The target was glutathione S-transferase kappa from Rotaria.

Target sequence: MFSIRFIRSYSTRKTREIIKFYYDFKSPYTYLALEPALQLEKDYPVQLRFIPWAFRAEETFGGNLQERNKLNWNKVRYLYLDCRRFANERGMIIRGPERLFDSRLSLIGGLYADKYEFLHPYAYRTFELFFNRQLNLENIDEITKLLYEASNKQIPFEKLAQDFQNYANNQGQQDYLNAQNEADQDQIFGVPTMVVRGEPFWGNDRISWVKKKLDSLKLSHDIQ

Starting minibinder: DKEIKDVIEFARFVLGDDDLFDEFMEEWKDSGGSTADEMFDLLVEFDNRTDNNRLEIYLVFFLS

Here is the predicted structure of the unmutated complex.
């Protein structure tokens, strides 16, 4: 009896480094970052883990209202120009919403979509519609329709609608709270923020630094 | 002027509504102003006076 040498293809799945991607659907800079951040999965042996984080206005504002308002207007004027430069370069449309929306429901929708492996089409479509003033992030019927479409309608609509409603009212609340607690432990103060081995990179314009970090970890995908 | 064009586009973004934007542009024309900073100051006052209040919303929007 003799040994036969195995000739087999290993599964081509390489160990992938997890990069945290903190996001909010009401963030225009997160929308700008979405495609470039996902391109990292193609260029490096990494996988993005999307973590919802919603900015709360009341936690941001305080102090001298007169002086802070003037500086804030200068800042918002600049941020609009900055955002427009990126959007124009990328051929994207970003329209300002008519009010400040609570994005929690839509972000719980993201947690649901991620659980069932259709987060990316859901995220792209949700951002696109919101920044074209065609989506109420707070409306469960609109979010459910987006989830249904993003899943390629693989689940009957009524079943998905009931399943998502149950998730959003129960485990989805806890998953969302766990995400906020994780953000606190990572000291997140804004989105988009990517975290690589505990090192944060805040802003859509920090992807070049993320790449440098990945290179320093010898995570360049084409090195044998 | 490029700076004025940039503020005009920002005003359209902030005001969002064609009617509200047109009203703002009429006030700008009537003001006799000539600089981008003057137009921006008018936009800040107009946004507040008309209870549109989107500059504050968009500060949160961009800082999130």
């Amino acid at each position: 009896m003799f040994s036969i040498r195995f000739i087999r293809s290993y599964s081509t799945r390489k160990t992938r480094e997890i990069i945290k991607f903190y996001y909010d659907f009401k963030s225009p800079y997160t929308y700008l970052a979405l495609e470039p951040a996902l391109q990292l999965e193609k260029d490096y042996p990494v996988q993005l883990r999307f973590i919802p984080w919603a900015f709360r206005a009341e936690e941001t504002f305080g102090g001298n209202l007169q002086e802070r308002n003037k500086l804030n207007w200068n800042k918002v004027r600049y941020l609009y120009l900055d955002c427009r430069r990126f959007a124009n370069e990328r051929g994207m449309i970003i329209r300002g919403p008519e009010r400040l929306f609570d994005s929690r429901l839509s972000l719980i929708g993201g947690l649901y979509a991620d659980k069932y492996e259709f987060l990316h089409p859901y995220a792209y479509r949700t951002f696109e519609l919101f920044f074209n003033r065609q989506l109420n992030l707070e409306n469960i019927d609109e979010i459910t329709k987006l989830l249904y479409e993003a899943s390629n309608k693989q689940i009957p609509f009524e079943k998905l609608a009931q399943d998502f409603q149950n998730y959003a009212n129960n485990q989805g609340q806890q998953d969302y709270l766990n995400a906020q607690n994780e953000a606190d432990q990572d000291q997140i103060f804004g989105v988009p923020t990517m975290v690589v081995r505990g090192e944060p990179f805040w802003g859509n314009d920090r992807i070049s630094w993320v790449k440098k970090k990945l290179d320093s970890l010898k995570l360049s995908h084409d090195i044998q | 002027d490029k700076e004025i064009k940039d503020v005009i586009e920002f005003a359209r973004f902030v005001l969002g509504d064609d009617d509200l934007f047109d009203e703002f542009m009429e006030e700008w024309k009537d003001s006799g102003g000539s600089t981008a900073d003057e137009m921006f100051d008018l936009l800040v006052e107009f946004d507040n006076r008309t209870d549109n209040n989107r500059l504050e919303i968009y500060l949160v929007f961009f800082l999130s």

All structures and binding effects described here were computed, not measured.

The first candidate was V7L/L63F, and its predicted affinity stood about level with that of the parent sequence. In binder helix 1, the longer leucine turned a glancing contact with target R77 into a fuller one. In helix 4, L63 had rested against target K75 and L79, whereas phenylalanine only grazed target F55. The gain and loss may have cancelled, and neither swap was kept.

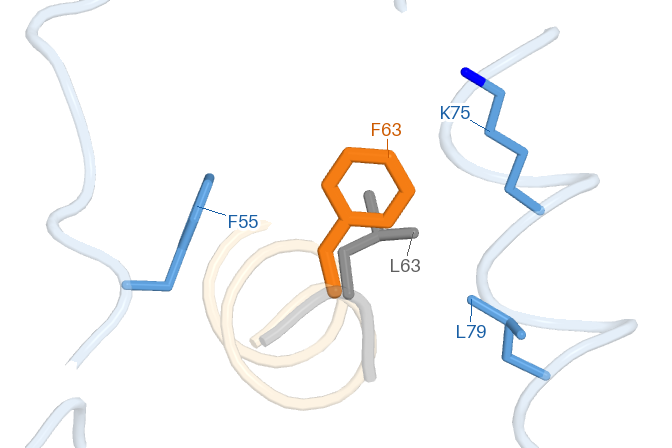
L63F is shown with target F55, K75 and L79, with the old side chain gray, the new one orange and target residues blue. Here and below, any dashes link polar atoms that lie close in one sampled model; some don't hold up in repeat predictions, and the text doesn't count them.

With F40N/F62I, the modelled grip on the target was looser than before. F40, in binder helix 3, had lain against target W73 and R77. F62, in helix 4, had sat among target P28, Y29, V76, L79, Y80 and C83, a largely hydrophobic pocket suited to an aromatic ring. The variant could not be placed reliably, and with both rings gone, neither swap could be singled out.

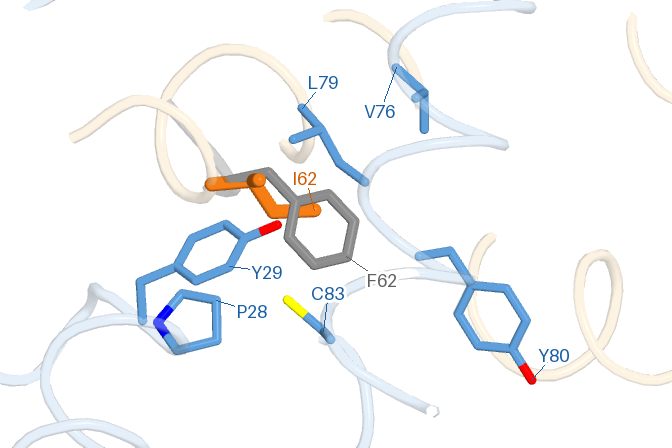
F62I is shown with target P28, Y29, V76, L79, Y80 and C83.

The binder with L59P/L63M was predicted to underperform the parent sequence. Both leucines had faced one target helix, L59 touching N72 and V76, and L63 touching K75 and L79. No dependable model of the complex emerged. Proline lacks a backbone amide hydrogen and may have disrupted binder helix 4, although methionine's part was not tested separately.

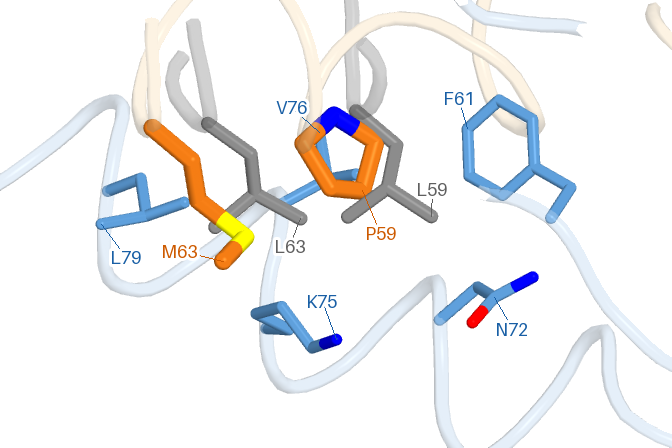
L59P and L63M are shown with target F61, N72, K75, V76 and L79.

After F10D/L63F, computed binding remained comparable. Binder F10, in helix 1, had covered target V76, R77 and Y80. Aspartate instead hydrogen-bonded to Y80 and formed salt bridges with target R84 and R133, while F63 lay along target R68, N72, K75, V76 and L79. The binder shifted, gaining contact with target N88 as its F13 left target Y80, R95 and G96. Charge pairing apparently made up for lost packing, and the parent sequence stayed.

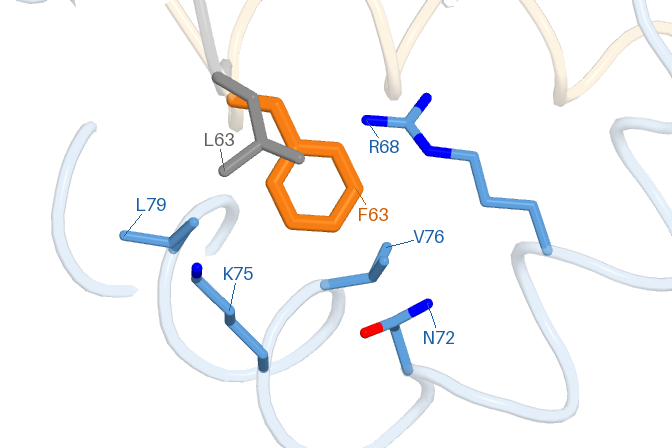
L63F is shown with target R68, N72, K75, V76 and L79.

Carrying D6W/F62L, the design was expected to be a weaker binder than the parent sequence. D6, in helix 1, had touched target L81 and paired with target R84, a salt bridge that tryptophan cannot make. Leucine kept binder position 62 hydrophobic but gave up the broad ring beside target Y80. Its position on the target was uncertain, and either loss could have mattered.

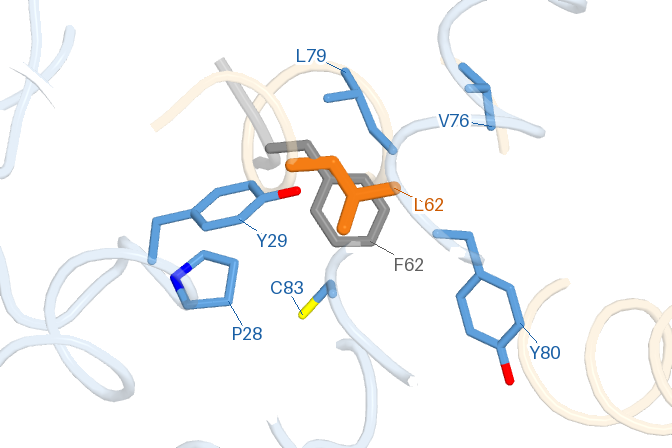
F62L is shown with target P28, Y29, V76, L79, Y80 and C83.

Predicted affinity after F61A stood roughly level with that of the parent sequence. This helix 4 ring had reached target K26, P28, P97 and F131, and alanine retained only P28. Elsewhere, binder D41 gained a salt bridge to target K70 while binder D37 lost one to target R77. Despite its reach, the ring seemed dispensable, though the swap was not adopted.

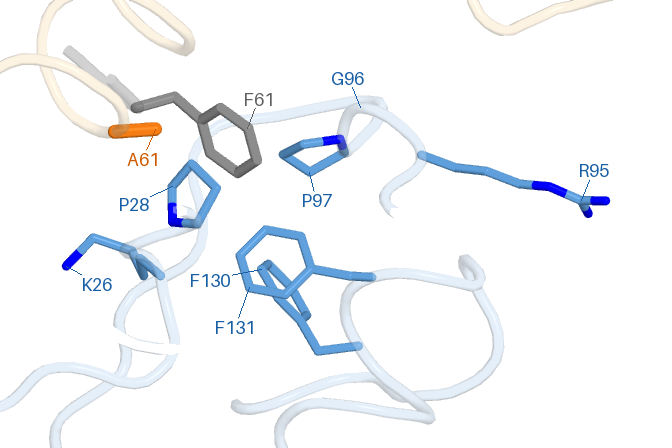
F61A is shown with target K26, P28, R95, G96, P97, F130 and F131.

The N48E variant's computed grip was tighter than before. In binder helix 3, asparagine had made no lasting contact, whereas the longer glutamate lay against R68 in a target loop. A negative charge beside arginine plausibly helped, although the model showed packing rather than a salt bridge. This variant became the parent sequence.

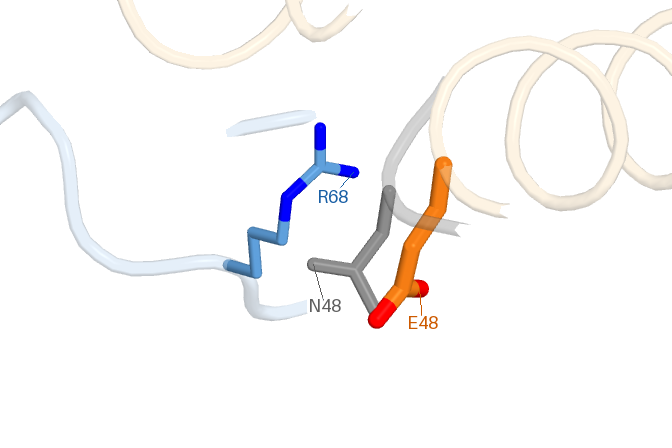
N48E is shown with target R68.

The binder with F10W/F13Y fell far short of the parent sequence in predicted binding. In helix 1, F10 had met target V76, R77 and Y80, while F13 had met target Y80, R95 and G96 and made a backbone hydrogen bond to target R133. The variant had no trustworthy placement. Both swaps enlarged rings already against the target, so crowding was a possible cause.

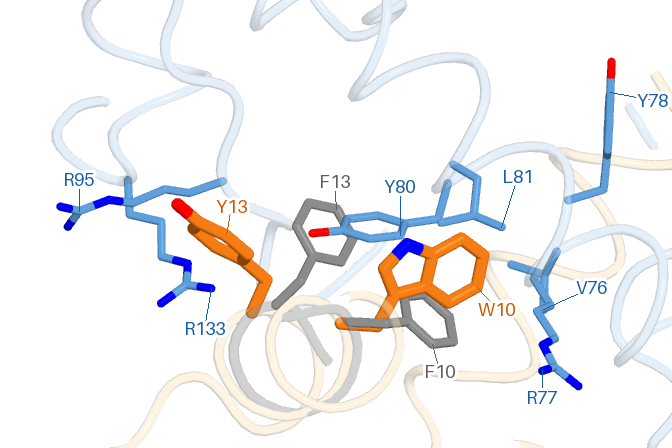
F13Y and F10W are overlaid on the earlier design's pose with target V76, R77, Y78, Y80, L81, R95 and R133.

Modelled binding after F62A deteriorated sharply. The binder's ring had filled the space among target P28, V76, L79, Y80 and C83, and with only a methyl group there, no convincing complex was found. This lone swap identified F62 as a likely anchor, and suggested that losing it had also hurt the isoleucine and leucine variants.

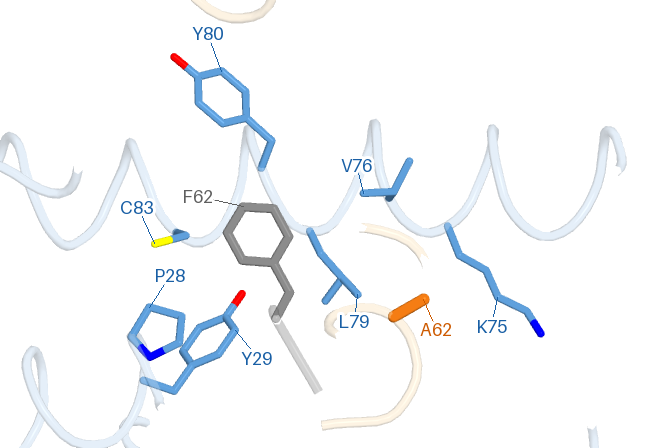
F62A is overlaid on the earlier design's pose with target P28, Y29, K75, V76, L79, Y80 and C83.

Carrying E48N/I57K, the design was predicted to be a much weaker binder than the parent sequence. Binder E48 had touched target R68, and I57, in helix 4, had lain against target loop residues R99 and L100. The new contacts could not be established. Reversing N48E alone would merely have restored the starting design, so the larger drop suggested a cost from lysine, perhaps from placing positive charge beside R99.

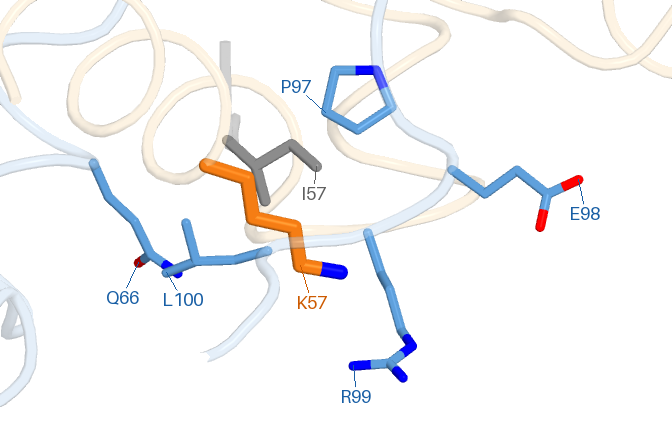
I57K is shown with target Q66, P97, E98, R99 and L100.

Computed affinity after F40N/V44M stood about level with that of the parent sequence. In binder helix 3, asparagine replaced the ring's packing with hydrogen bonds to target W73 and R77, still lying against the latter. Methionine kept valine's contact with W73 and also reached target K70. Binder F10, V14 and L43 closed in on W73 too. Position 40 could thus be polar in this setting, but the swaps were not retained.

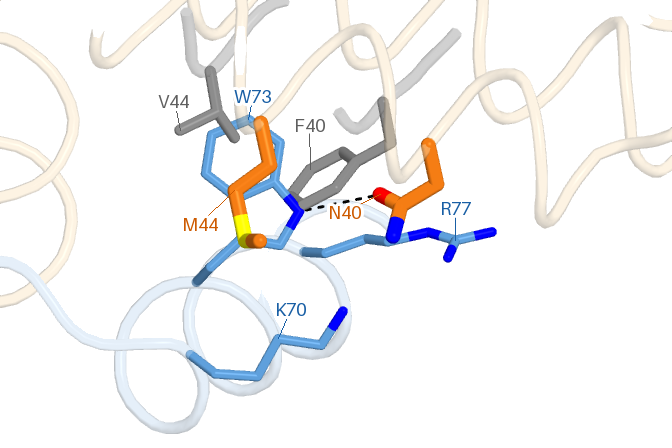
F40N and V44M are shown with target K70, W73 and R77.

With Y58N/V60S, the predicted grip was far tighter than before. In binder helix 4, Y58 had lain over target G96 and P97, hydrogen-bonding to the latter's backbone, whereas asparagine touched target V76 and P97. V60 had contacted target F55, A57, L65, Q66 and L100, and serine kept only F55.

These local losses did not explain the gain. The smaller side chains may have let the binder settle differently, since its F10 and V14 reached target W73 and its F13 reached P97, while its D6 left target L81 and R84. The pair entered the parent sequence together, with neither credited alone.

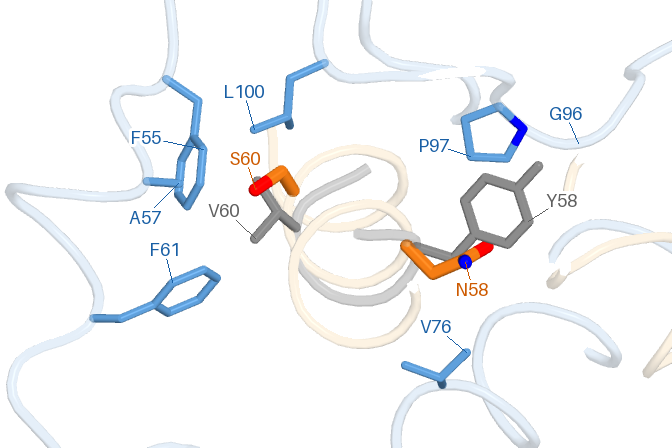
V60S and Y58N are shown with target F55, A57, F61, V76, G96, P97 and L100.

The binder with L59F/F61Y was expected to underperform the parent sequence by a wide margin. In helix 4, L59 had fitted against target F61, N72 and V76, and the binder's own F61 against target P28, I94, P97 and F131. The modelling settled on no reliable arrangement. A bulkier ring at 59 or a hydroxyl in the nonpolar surroundings of 61 may have fitted poorly. Tolerance of alanine at 61 had not guaranteed room for something larger.

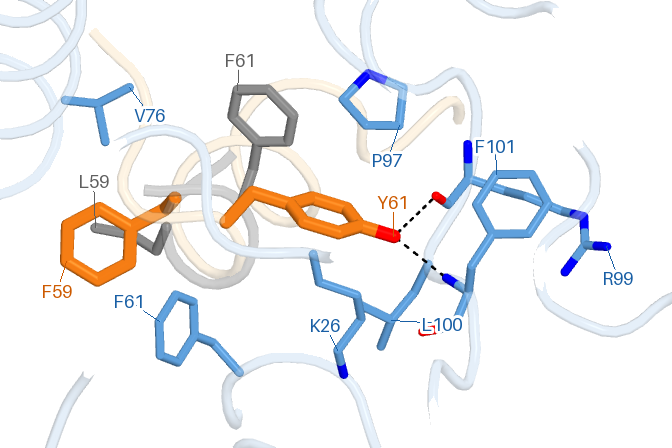
F61Y and L59F are shown with target K26, F61, V76, P97, R99, L100 and F101.

After E9N/E48N, predicted binding improved. In binder helix 1, E9 had only brushed target Y80 and R84, and asparagine brushed Y80 alone. Binder E48 by now merely grazed target N69, whereas asparagine lay against target R68. That arginine also gained a salt bridge from binder D51, a hydrogen bond from N53 and contact with L55, although binder F13 and N58 left target P97.

Both swaps were carried forward. Glutamate had earlier been favored at 48, so the better residue there seemed to depend on the rest of the binder, though the role of E9N was not isolated.

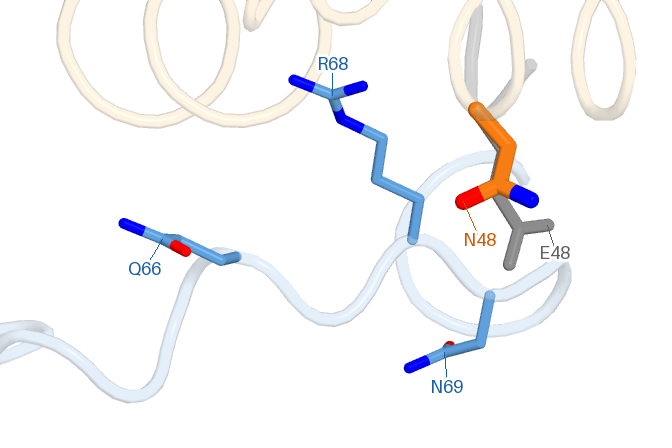
E48N is shown with target Q66, R68 and N69.

Carrying R54E/F62N, the design was computed to be a far weaker binder than the parent sequence. R54, in helix 4, had rested against target W73 and hydrogen-bonded to the backbone of target P97 and E98, bonds that glutamate's side chain cannot donate. Asparagine put a small polar group where binder F62 had met target V76, L79, Y80 and C83. No credible placement resulted, consistent with the other F62 replacements, though R54E may have contributed.

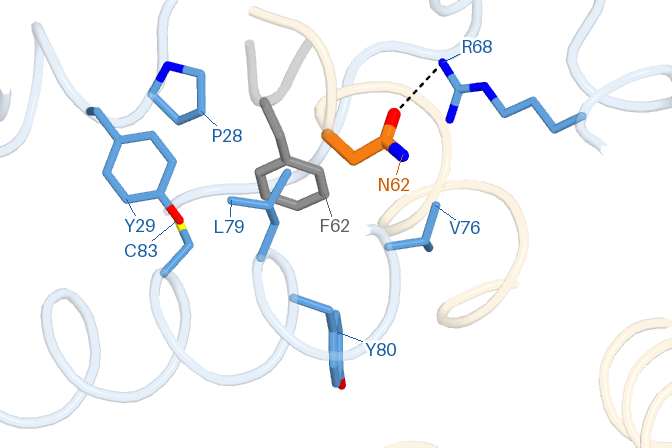
F62N is shown with target P28, Y29, R68, V76, L79, Y80 and C83.

The best design overall differed from the start by E9N, Y58N and V60S. It was predicted to bind far better, and its modelled interface was confident.

Final sequence: DKEIKDVINFARFVLGDDDLFDEFMEEWKDSGGSTADEMFDLLVEFDNRTDNNRLEINLSFFLS

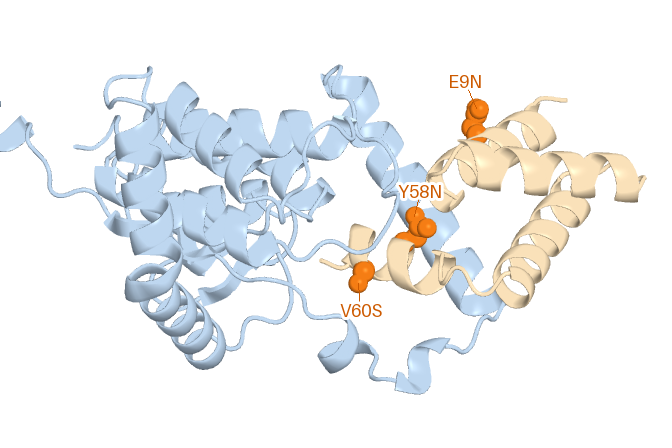
The final complex is shown with the target pale blue, the binder pale orange and side chains differing from the start as orange spheres.

Above all, the predictions favored phenylalanine at binder position 62, against target V76, L79, Y80 and C83. Every variant replacing it lost predicted affinity. They also favored small polar residues at 58 and 60 together, alongside hydrophobic I57 and L59. Binder F10, V14, F40, V44, R54 and L55 surrounded target W73, and F13 lay beside target Y80. Acidic binder D47 and D51 paired with target R68, and D41 with target K70, while asparagines at 9 and 48 were preferred as a pair in this setting.

Binder positions 10, 40, 61 and 63 accepted certain replacements without predicted gain. Besides losing F62, the predictions disfavored lysine at 57, proline at 59, and enlarging 10 with 13 or 59 with 61, although each of these warnings came from a paired swap.